# Tuning an antibody Fv against a CRM domain protein

The target is a CRM domain-containing protein from Pseudomonadota: MPVALDKTTRLSLKKQAHHLKPIVQSGAAGLSDAVLAEIDRALTDHELVKVKLVADDKAAFKADVEQACEAMDAVCVQQIGRTATLYRPNPDKGDD

The starting antibody Fv is: VH: EVQLVQSGAEVKKPGESLKISCKGSGYDFTEHFLGWVRQMPGKGLEWMGMIHPGISSARYSPSFQGQVTISADKSITTAYLQWSSLKASDTAMYYCARIGEEKYPSYYDPWGQGTLVTVSS VL: DIVMTQTPLSSPVTLGQPASISCRSSQSLVLANGDTALSWLQQRPGQPPRLLIYKLSDRASGVPDRFSGSGAGTDFTLKISRVEAEDVGVYYCMQAKKLRATFGGGTKVEIK

In silico complex, binder last:
């Protein structure tokens, strides 16, 4: 279930994203099963994750980001070039 | 030819542990998700979770989170489904399936032959 | 979760006659690239599930052409043009738009 973000929360996440480096990067194969698995794990661990994807063009990149978000119930907060910042809250993480 | 071969049927008592296996062959075991599906007697299919053996990253259905452990040993191309303490309600057929993706959407092919787990209370 | 609803629960058919199975999803299964993340599985008595159709209408390897899938968005149909004895079993629709797949409740096809 994708989280619904209000304007204030989205702005806060964009500010946090400014300081992030990509921690998941695709190879020449782009959005593979391995990359999806890495993104899913990173979202579970960090909730807010910057990813960099190899894609043939802007439309392919946008489609890949959208597919990843749909598959994993994540929200894309920001896209810049070939990077995207994805968010998925982890209720279990916050209580620790 | 791509095959998934599962371990044999199990008859257990409540409270016992169990680890069943799914051995893949004929494909690169580390490149694909592998999923586990439960079918309770006379019922439909239930997605339990999956693992990417190359990353050793597992994801669970909320209904099964904390109830089972999914793991893999890529050196012998084998995935596992494991209970620490079985319940009578765990009586079911358990299938593994390879999750293929050719630029989305994913598909489940092939399926293992199934492992029947019977837990008598 | 994407809820998958199948009808009918049981479909007794005369050998050689067509069968039609419906599946409805609680949300669109259309992906950003235009593909539809809908599969059909066959489970013959005493056997594991078998992939029949993926991407809405693509037949899996070895599946006879009497099986066809169609639909749009949230409404899907599996057709068997001429039912044979070996087609007896339970058929499931399945969505793979999410990493966590969900299945329809199944439709039992049996020979009258």
């Amino acid at each position: 279930m994708p989280v619904a973000l209000d304007k204030t929360t989205r702005l806060s996440l964009k500010k946090q994203a400014h300081h992030l480096k990509p921690i998941v990067q695709s190879g020449a194969a782009g959005l593979s099963d391995a990359v999806l698995a890495e993104i899913d794990r990173a979202l579970t661990d960090h909730e807010l994750v910057k990813v960099k994807l190899v894609a043939d063009d802007k439309a392919a990149f946008k489609a890949d980001v959208e597919q990843a978000c749909e598959a994993m119930d994540a929200v894309c907060v920001q896209q810049i070039g070939r990077t995207a910042t994805l968010y998925r809250p982890n209720p279990d993480k916050g209580d620790d | 030819e791509v095959q998934l071969v599962q371990s044999g049927a199990e008859v257990k008592k409540p409270g016992e542990s169990l680890k069943i296996s799914c051995k893949g062959s004929g494909y690169d075991f580390t490149e694909h998700f592998l999923g586990w599906v439960r079918q309770m007697p006379g019922k439909g299919l239930e997605w339990m979770g999956m693992i990417h053996p190359g990353i050793s990253s597992a994801r669970y259905s909320p209904s099964f989170q904390g109830q089972v452990t999914i793991s893999a040993d890529k050196s012998i191309t084998t995935a596992y489904l494991q209970w620490s303490s079985l319940k009578a309600s765990d009586t079911a057929m358990y299938y593994c399936a390879r999750i293929g993706e050719e630029k989305y959407p994913s598909y489940y092919d092939p399926w293992g032959q199934g492992t029947l787990v019977t837990v008598s209370s | 979760d994407i809820v998958m609803t199948q009808t009918p629960l049981s479909s007794p058919v005369t050998l050689g006659q067509p069968a039609s199975i419906s599946c409805r999803s609680s949300q669109s299964l259309v992906l950003a690239n235009g593909d539809t993340a809908l599969s059909w599985l066959q489970q013959r008595p005493g056997q594991p599930p078998r992939l029949l159709i993926y991407k809405l209408s693509d037949r899996a390897s070895g599946v006879p052409d009497r099986f066809s899938g169609s639909g749009a968005g949230t409404d899907f149909t599996l057709k068997i043009s001429r039912v044979e004895a070996e087609d007896v079993g339970v058929y499931y629709c399945m969505q793979a738009k999410k990493l966590r797949a969900t299945f329809g409740g199944g439709t039992k096809v049996e020979i009258k």

Binder residues carry H: (heavy chain) or L: (light chain), and target residues have no prefix. Numbering runs sequentially along each chain.

The site is largely helical, with alanines set among acidic residues. On one side, H:F33, H:H52 and H:I55 cover D33, A34, A37 and E38, while H:R59 forms a salt bridge with D40 near the like-charged R88. On the other, L:A32 rests on A63 and E66, L:K97 pairs with E70, and L:K98 with E70 and D73. L:L99 lies against A71 and M72 and shares a backbone hydrogen bond with A71.

Nothing here is measured in a lab: the structures and every outcome come from computational prediction. Each mutant is made from the current lead and compared with it.

## The heavy chain around A37

The first mutant is H:I55M + L:A32S + L:K97R, replacing residues that touch A37 and E38, A63 and E66, and E70, respectively. It ranks far lower than the start. The methionine adds a backbone hydrogen bond to R41, the serine bonds to E66 and the A63 backbone, and the arginine keeps the salt bridge. These contacts do not explain the drop.

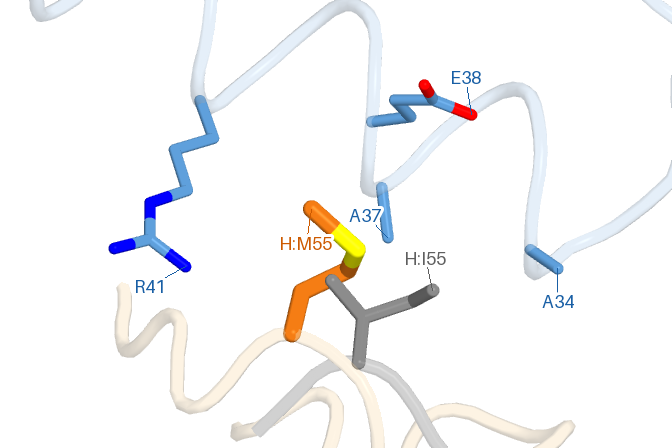
H:I55M beside A34, A37, E38 and R41, with the old side chain gray, the new one orange and the target's residues blue. Each close-up shows one of several predicted models, with close polar atoms joined by dashes; the text follows the consensus of the predictions, so the two can differ.

H:H52F changes the CDR-H2 ring lying over D33, A34 and A37. Predicted affinity holds level, and the start remains the current lead. Phenylalanine covers the same residues, suggesting that histidine's polar nitrogens are dispensable.

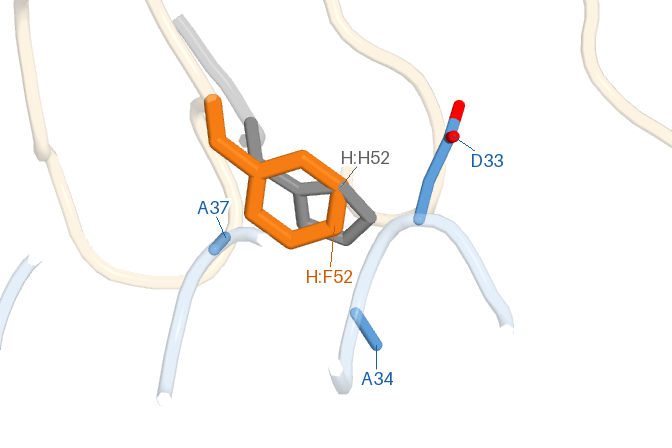
H:H52F with D33, A34 and A37.

H:F33Y + H:I55L + H:Y104L alters two neighbors of A37 and a CDR-H3 tyrosine that grazes L31 and Q67. The mutant ranks lower. H:Y33 bonds to D40, H:L55 trades E38 for R41, and H:L104 settles on L31, S32, D33 and L36. Meanwhile H:H52 leaves D33 and A34, so the new contacts may come at the expense of the original fit.

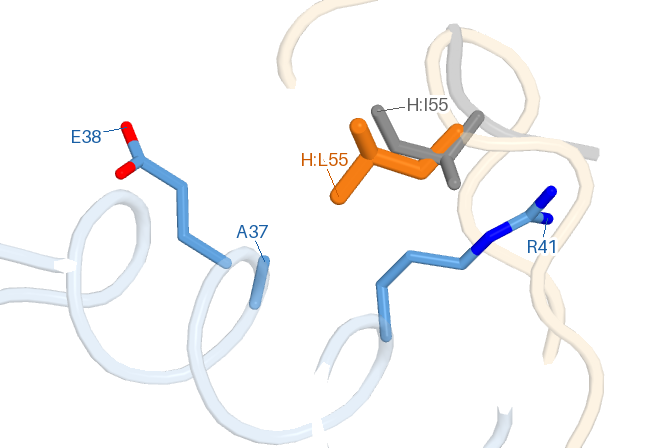
H:I55L near A37, E38 and R41, with the old binder laid onto the new pose.

H:H52F + H:S57Y + H:E101S + L:A32S revisits the ring over A37 and the alanine on A63 and E66. Of the other two residues, H:S57 only skims A37 and R41, and H:E101 skims D33. Predicted affinity rises, and all four mutations enter the current lead.

H:Y57 lies against D40 and R41 and hydrogen-bonds to D40 and T44. H:S101 bonds to D33, and L:S32 to the A63 backbone. Tyrosine's reach and the removal of an acid beside D33 are plausible contributors, though neither is isolated.

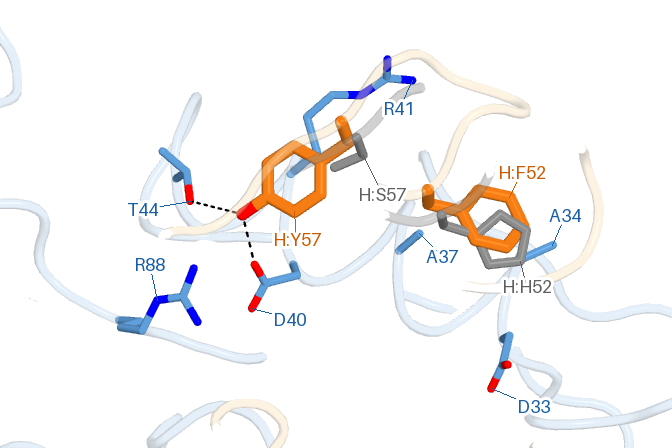
H:H52F + H:S57Y with D33, A37, D40, R41 and T44.

In H:F33L + H:S101D + H:K103S + L:K97R, the first two positions contact D33, H:K103 has no stable partner, and L:K97 touches E70. This ranks lower. Leucine and arginine keep their predecessors' partners, but H:D101 loses the D33 bond, H:F52 leaves D33 and H:I55 leaves A37. Repulsion between acids and looser packing could both contribute.

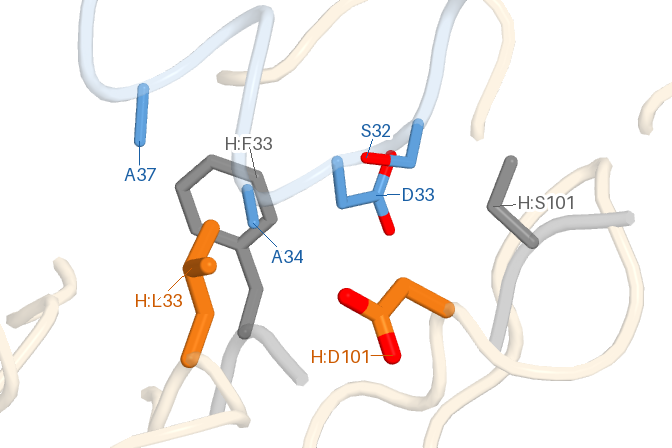
H:F33L + H:S101D beside S32, D33, A34 and A37.

## D40 and the surrounding helices

H:F52I + H:R59L + H:Y104Q + L:S32E replaces the ring over A37, the salt-bridge partner of D40, a tyrosine now on L36, Q67 and A71, and the serine on A63 and E66. Predicted affinity falls steeply, and the binder can no longer be placed reliably. Losing the salt bridge and putting glutamate near E66 are possible causes.

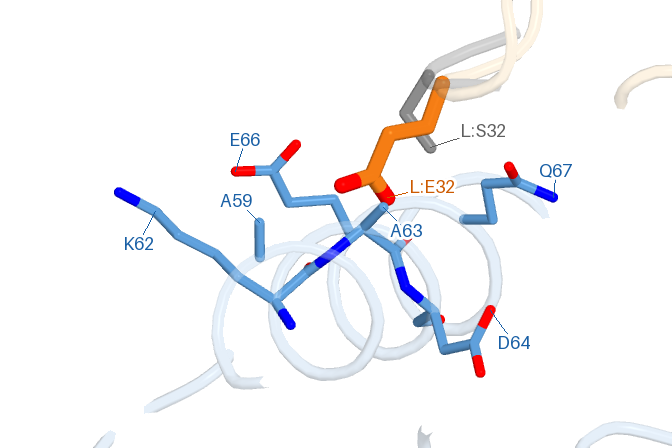
L:S32E laid onto the earlier design's pose, near A63, D64, E66 and Q67.

H:F33I + H:F52I + H:I55T + H:Y57H changes three side chains around A37 and the tyrosine bonded to D40 and T44. The result ranks far lower. Both isoleucines retain only A37, threonine hardly reaches the target, and histidine keeps D40 but misses T44. The smaller side chains probably cover too little of the helix.

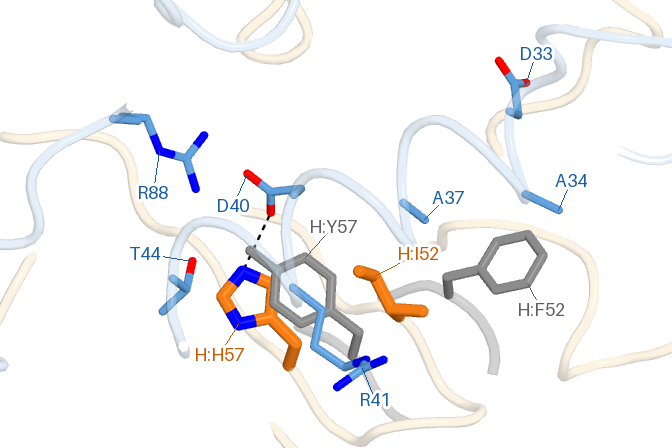
H:Y57H + H:F52I with D33, A37, D40, R41 and T44.

H:Y57S + H:S101E + H:K103Y restores the starting residues at the positions bonded to D40, T44 and D33, and replaces an unengaged lysine. Predicted affinity falls. Those hydrogen bonds vanish, and H:Y103 finds no partner. This supports a role for H:Y57, H:S101 or both.

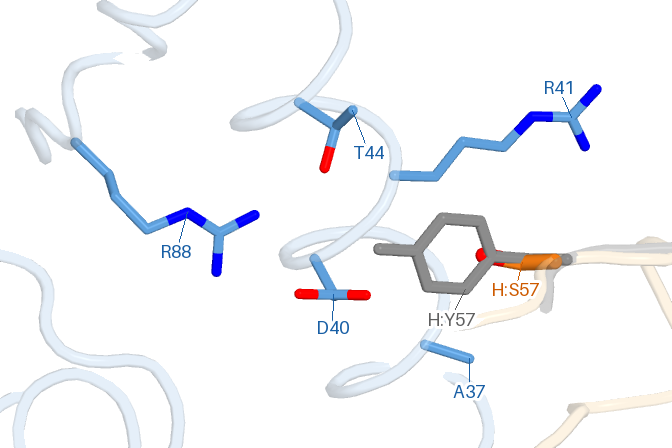
H:Y57S near D40, R41 and T44.

H:P105F puts an aromatic ring at a CDR-H3 position with no lasting target contact. The ranking is essentially unchanged, so the proline stays. The ring also goes unpartnered, while neighboring H:Y104 exchanges L36 and A71 for A63.

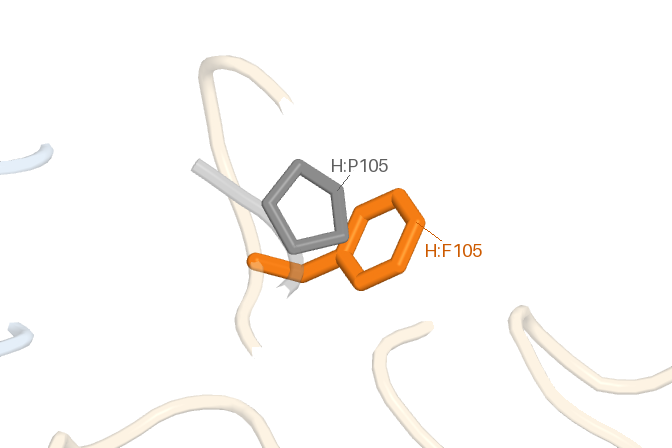
H:P105F, with no target residue close enough to draw.

H:E31D shortens a CDR-H1 acid at the fringe of D33 and A34. Predicted affinity is about the same, and the mutation is not kept. Aspartate remains peripheral. The bond from H:S101 to D33 disappears, hinting that this bond alone matters little.

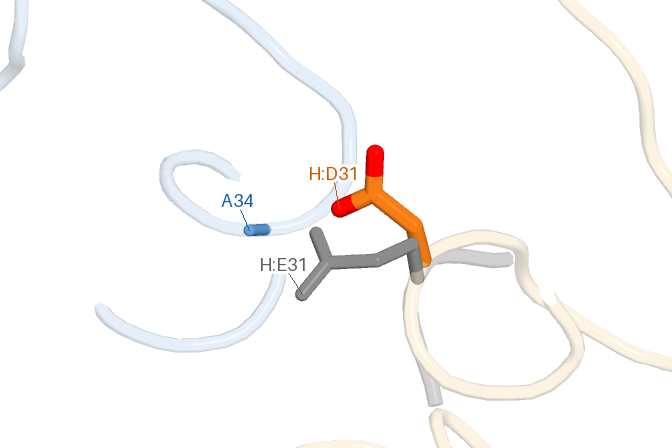
H:E31D beside A34.

H:I55H + H:Y57D + H:S101H + L:L99D spans the site. The heavy-chain residues touch the stretch from D33 to T44, and the leucine touches D40, A71 and M72. This mutant ranks far lower and yields no trustworthy binding geometry. Both new aspartates would sit near D40, making repulsion a reasonable suspect.

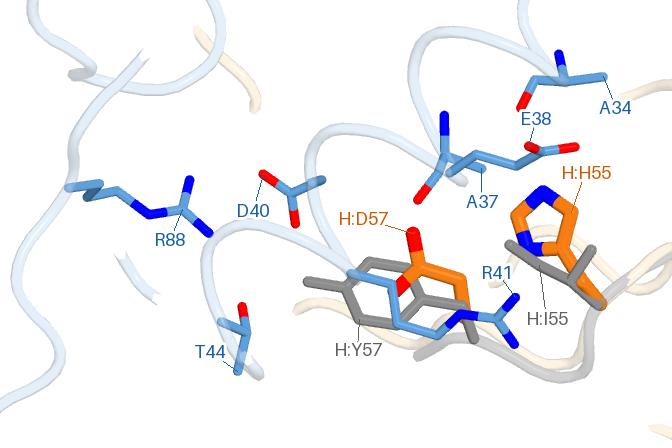
H:I55H + H:Y57D laid onto the earlier design's pose, near A37, E38, D40, R41 and T44.

## The loops facing D33 and L36

H:T30D + H:F33L + H:S56D + H:K103P changes the ring on D33 and A37 along with three residues lacking stable contacts. It ranks lower. H:L33 misses A37, H:F52 leaves D33 and H:Y104 leaves A71. The latter two losses also accompany the earlier H:F33L, so the ring may support its neighbors, although the added acids or proline could also hurt.

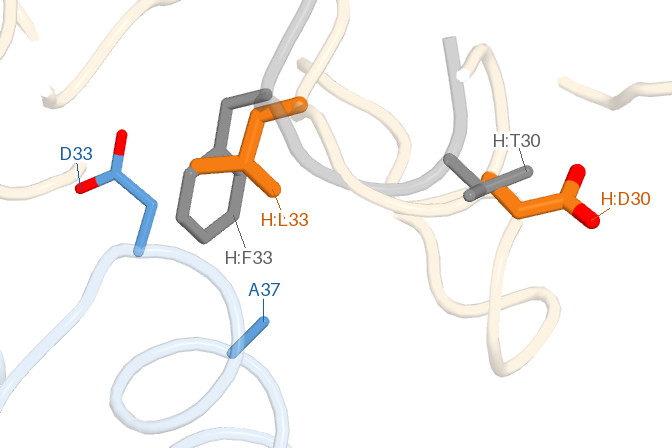
H:F33L + H:T30D with D33 and A37.

H:I55Q + H:Y57K + H:S101Y + H:Y104L replaces the CDR-H2 pair around R41, the serine bonded to D33 and the tyrosine on L36, Q67 and A71. Predicted affinity falls. H:Y101 gains packing against D33 and L36, but H:K57 disengages, H:Q55 keeps only A37 and H:L104 only Q67. The losses apparently outweigh the gain, and a positive charge near D40 does not guarantee a salt bridge.

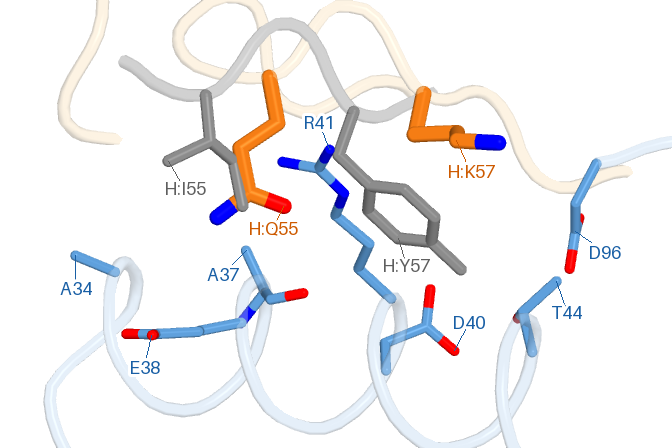
H:I55Q + H:Y57K with A37, E38, D40, R41 and T44.

H:I99G removes a CDR-H3 side chain that merely brushes D33. The mutant ranks higher and becomes the current lead. Glycine adds no contact itself, but H:F33 and L:L99 now reach L36, and H:Y104 forms a backbone-to-backbone hydrogen bond with L31. H:S101 loses its D33 bond. Extra room or flexibility probably lets the surrounding loops settle against the target.

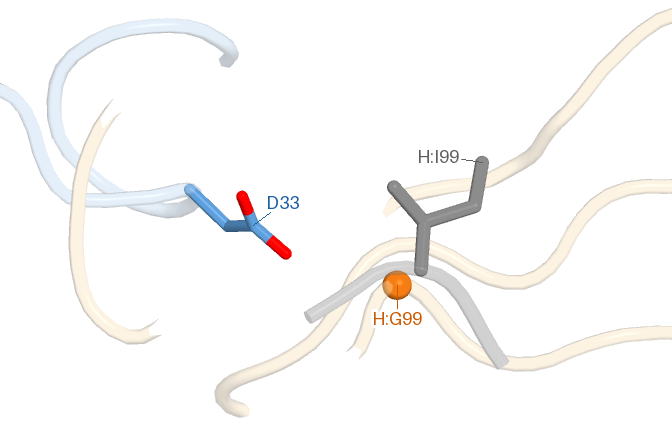
H:I99G near D33.

H:F33W enlarges the ring that now covers D33, L36 and A37. Predicted affinity hardly moves, so phenylalanine stays. Tryptophan keeps D33 and A37, but neither it nor L:L99 holds L36. The extra bulk seems tolerated without being useful.

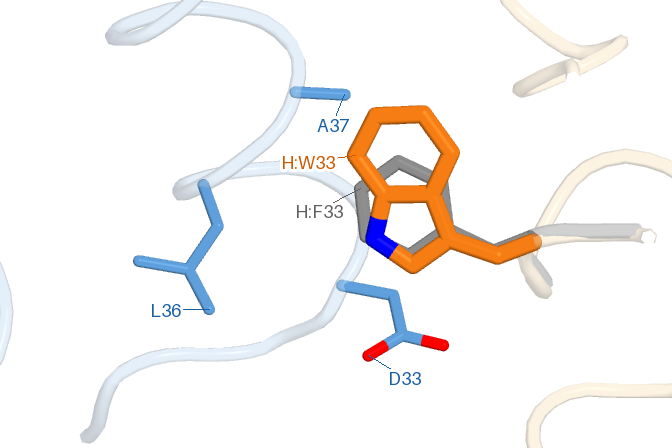
H:F33W with D33, L36 and A37.

## The light chain around E70 and A71

H:E31V + H:F52Y + H:I55V + L:L99D alters the peripheral acid, two residues on A37, and the leucine nestled among L36, D40, A71 and M72. Predicted affinity falls sharply, with no dependable pose to inspect. Both mutants containing L:L99D end this way, which suggests a penalty for placing an acid in this mostly nonpolar patch, though other mutations accompany it each time.

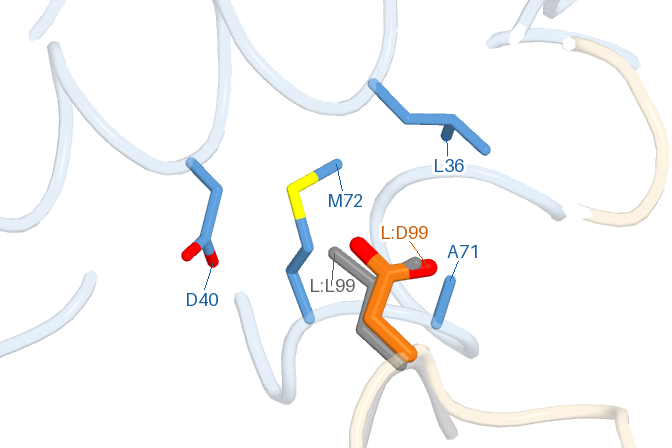
L:L99D laid onto the earlier design's pose, among L36, D40, A71 and M72.

L:D58N + L:K97R + L:R100S changes the lysine resting on E70 and two residues with no persistent target contact. It ranks higher, and all three mutations are kept. L:R97 forms a salt bridge with E70, which may help. However, L:K97R also appears in two lower-ranked mutants, and its companions here could act indirectly, so the credit belongs to the set.

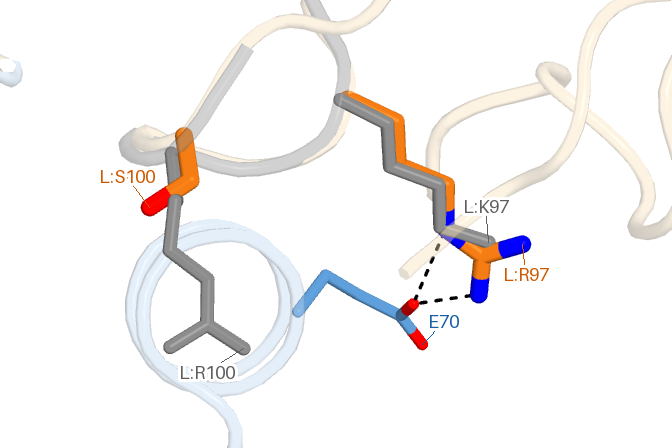
L:K97R + L:R100S with E70.

## The whole interface

The best design ranks far higher than the start. It carries H:H52F + H:S57Y + H:I99G + H:E101S + L:A32S + L:D58N + L:K97R + L:R100S, and its interface is predicted with confidence.

Its sequence is: VH: EVQLVQSGAEVKKPGESLKISCKGSGYDFTEHFLGWVRQMPGKGLEWMGMIFPGISYARYSPSFQGQVTISADKSITTAYLQWSSLKASDTAMYYCARGGSEKYPSYYDPWGQGTLVTVSS VL: DIVMTQTPLSSPVTLGQPASISCRSSQSLVLSNGDTALSWLQQRPGQPPRLLIYKLSNRASGVPDRFSGSGAGTDFTLKISRVEAEDVGVYYCMQARKLSATFGGGTKVEIK

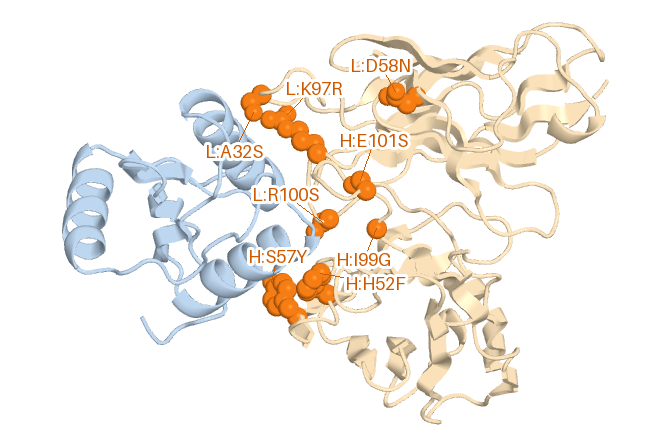
The final complex, with the target pale blue, the binder pale orange and side chains that differ from the start as orange spheres.

On the heavy chain, the predictions favor aromatic rings at H:33 and H:52 and isoleucine at H:55, together covering the surface around A37. Beside them, H:Y57 hydrogen-bonds to D40 and T44, and H:R59 offers D40 a positive charge. In CDR-H3, they favor glycine at H:99, probably a small neutral residue at H:101, and tyrosine at H:104 spanning L31, L36, Q67 and A71.

On the light chain, the favored design has a small polar residue at L:32 beside A63, positive charges at L:97 and L:98 for E70 and D73, and leucine at L:99 against L36, A71 and M72.

The predictions argue against acids at H:57, H:101, L:32 and L:99, and against smaller aliphatic replacements for the rings over A37. These cautions come from combined mutations, so they are less certain for any single position.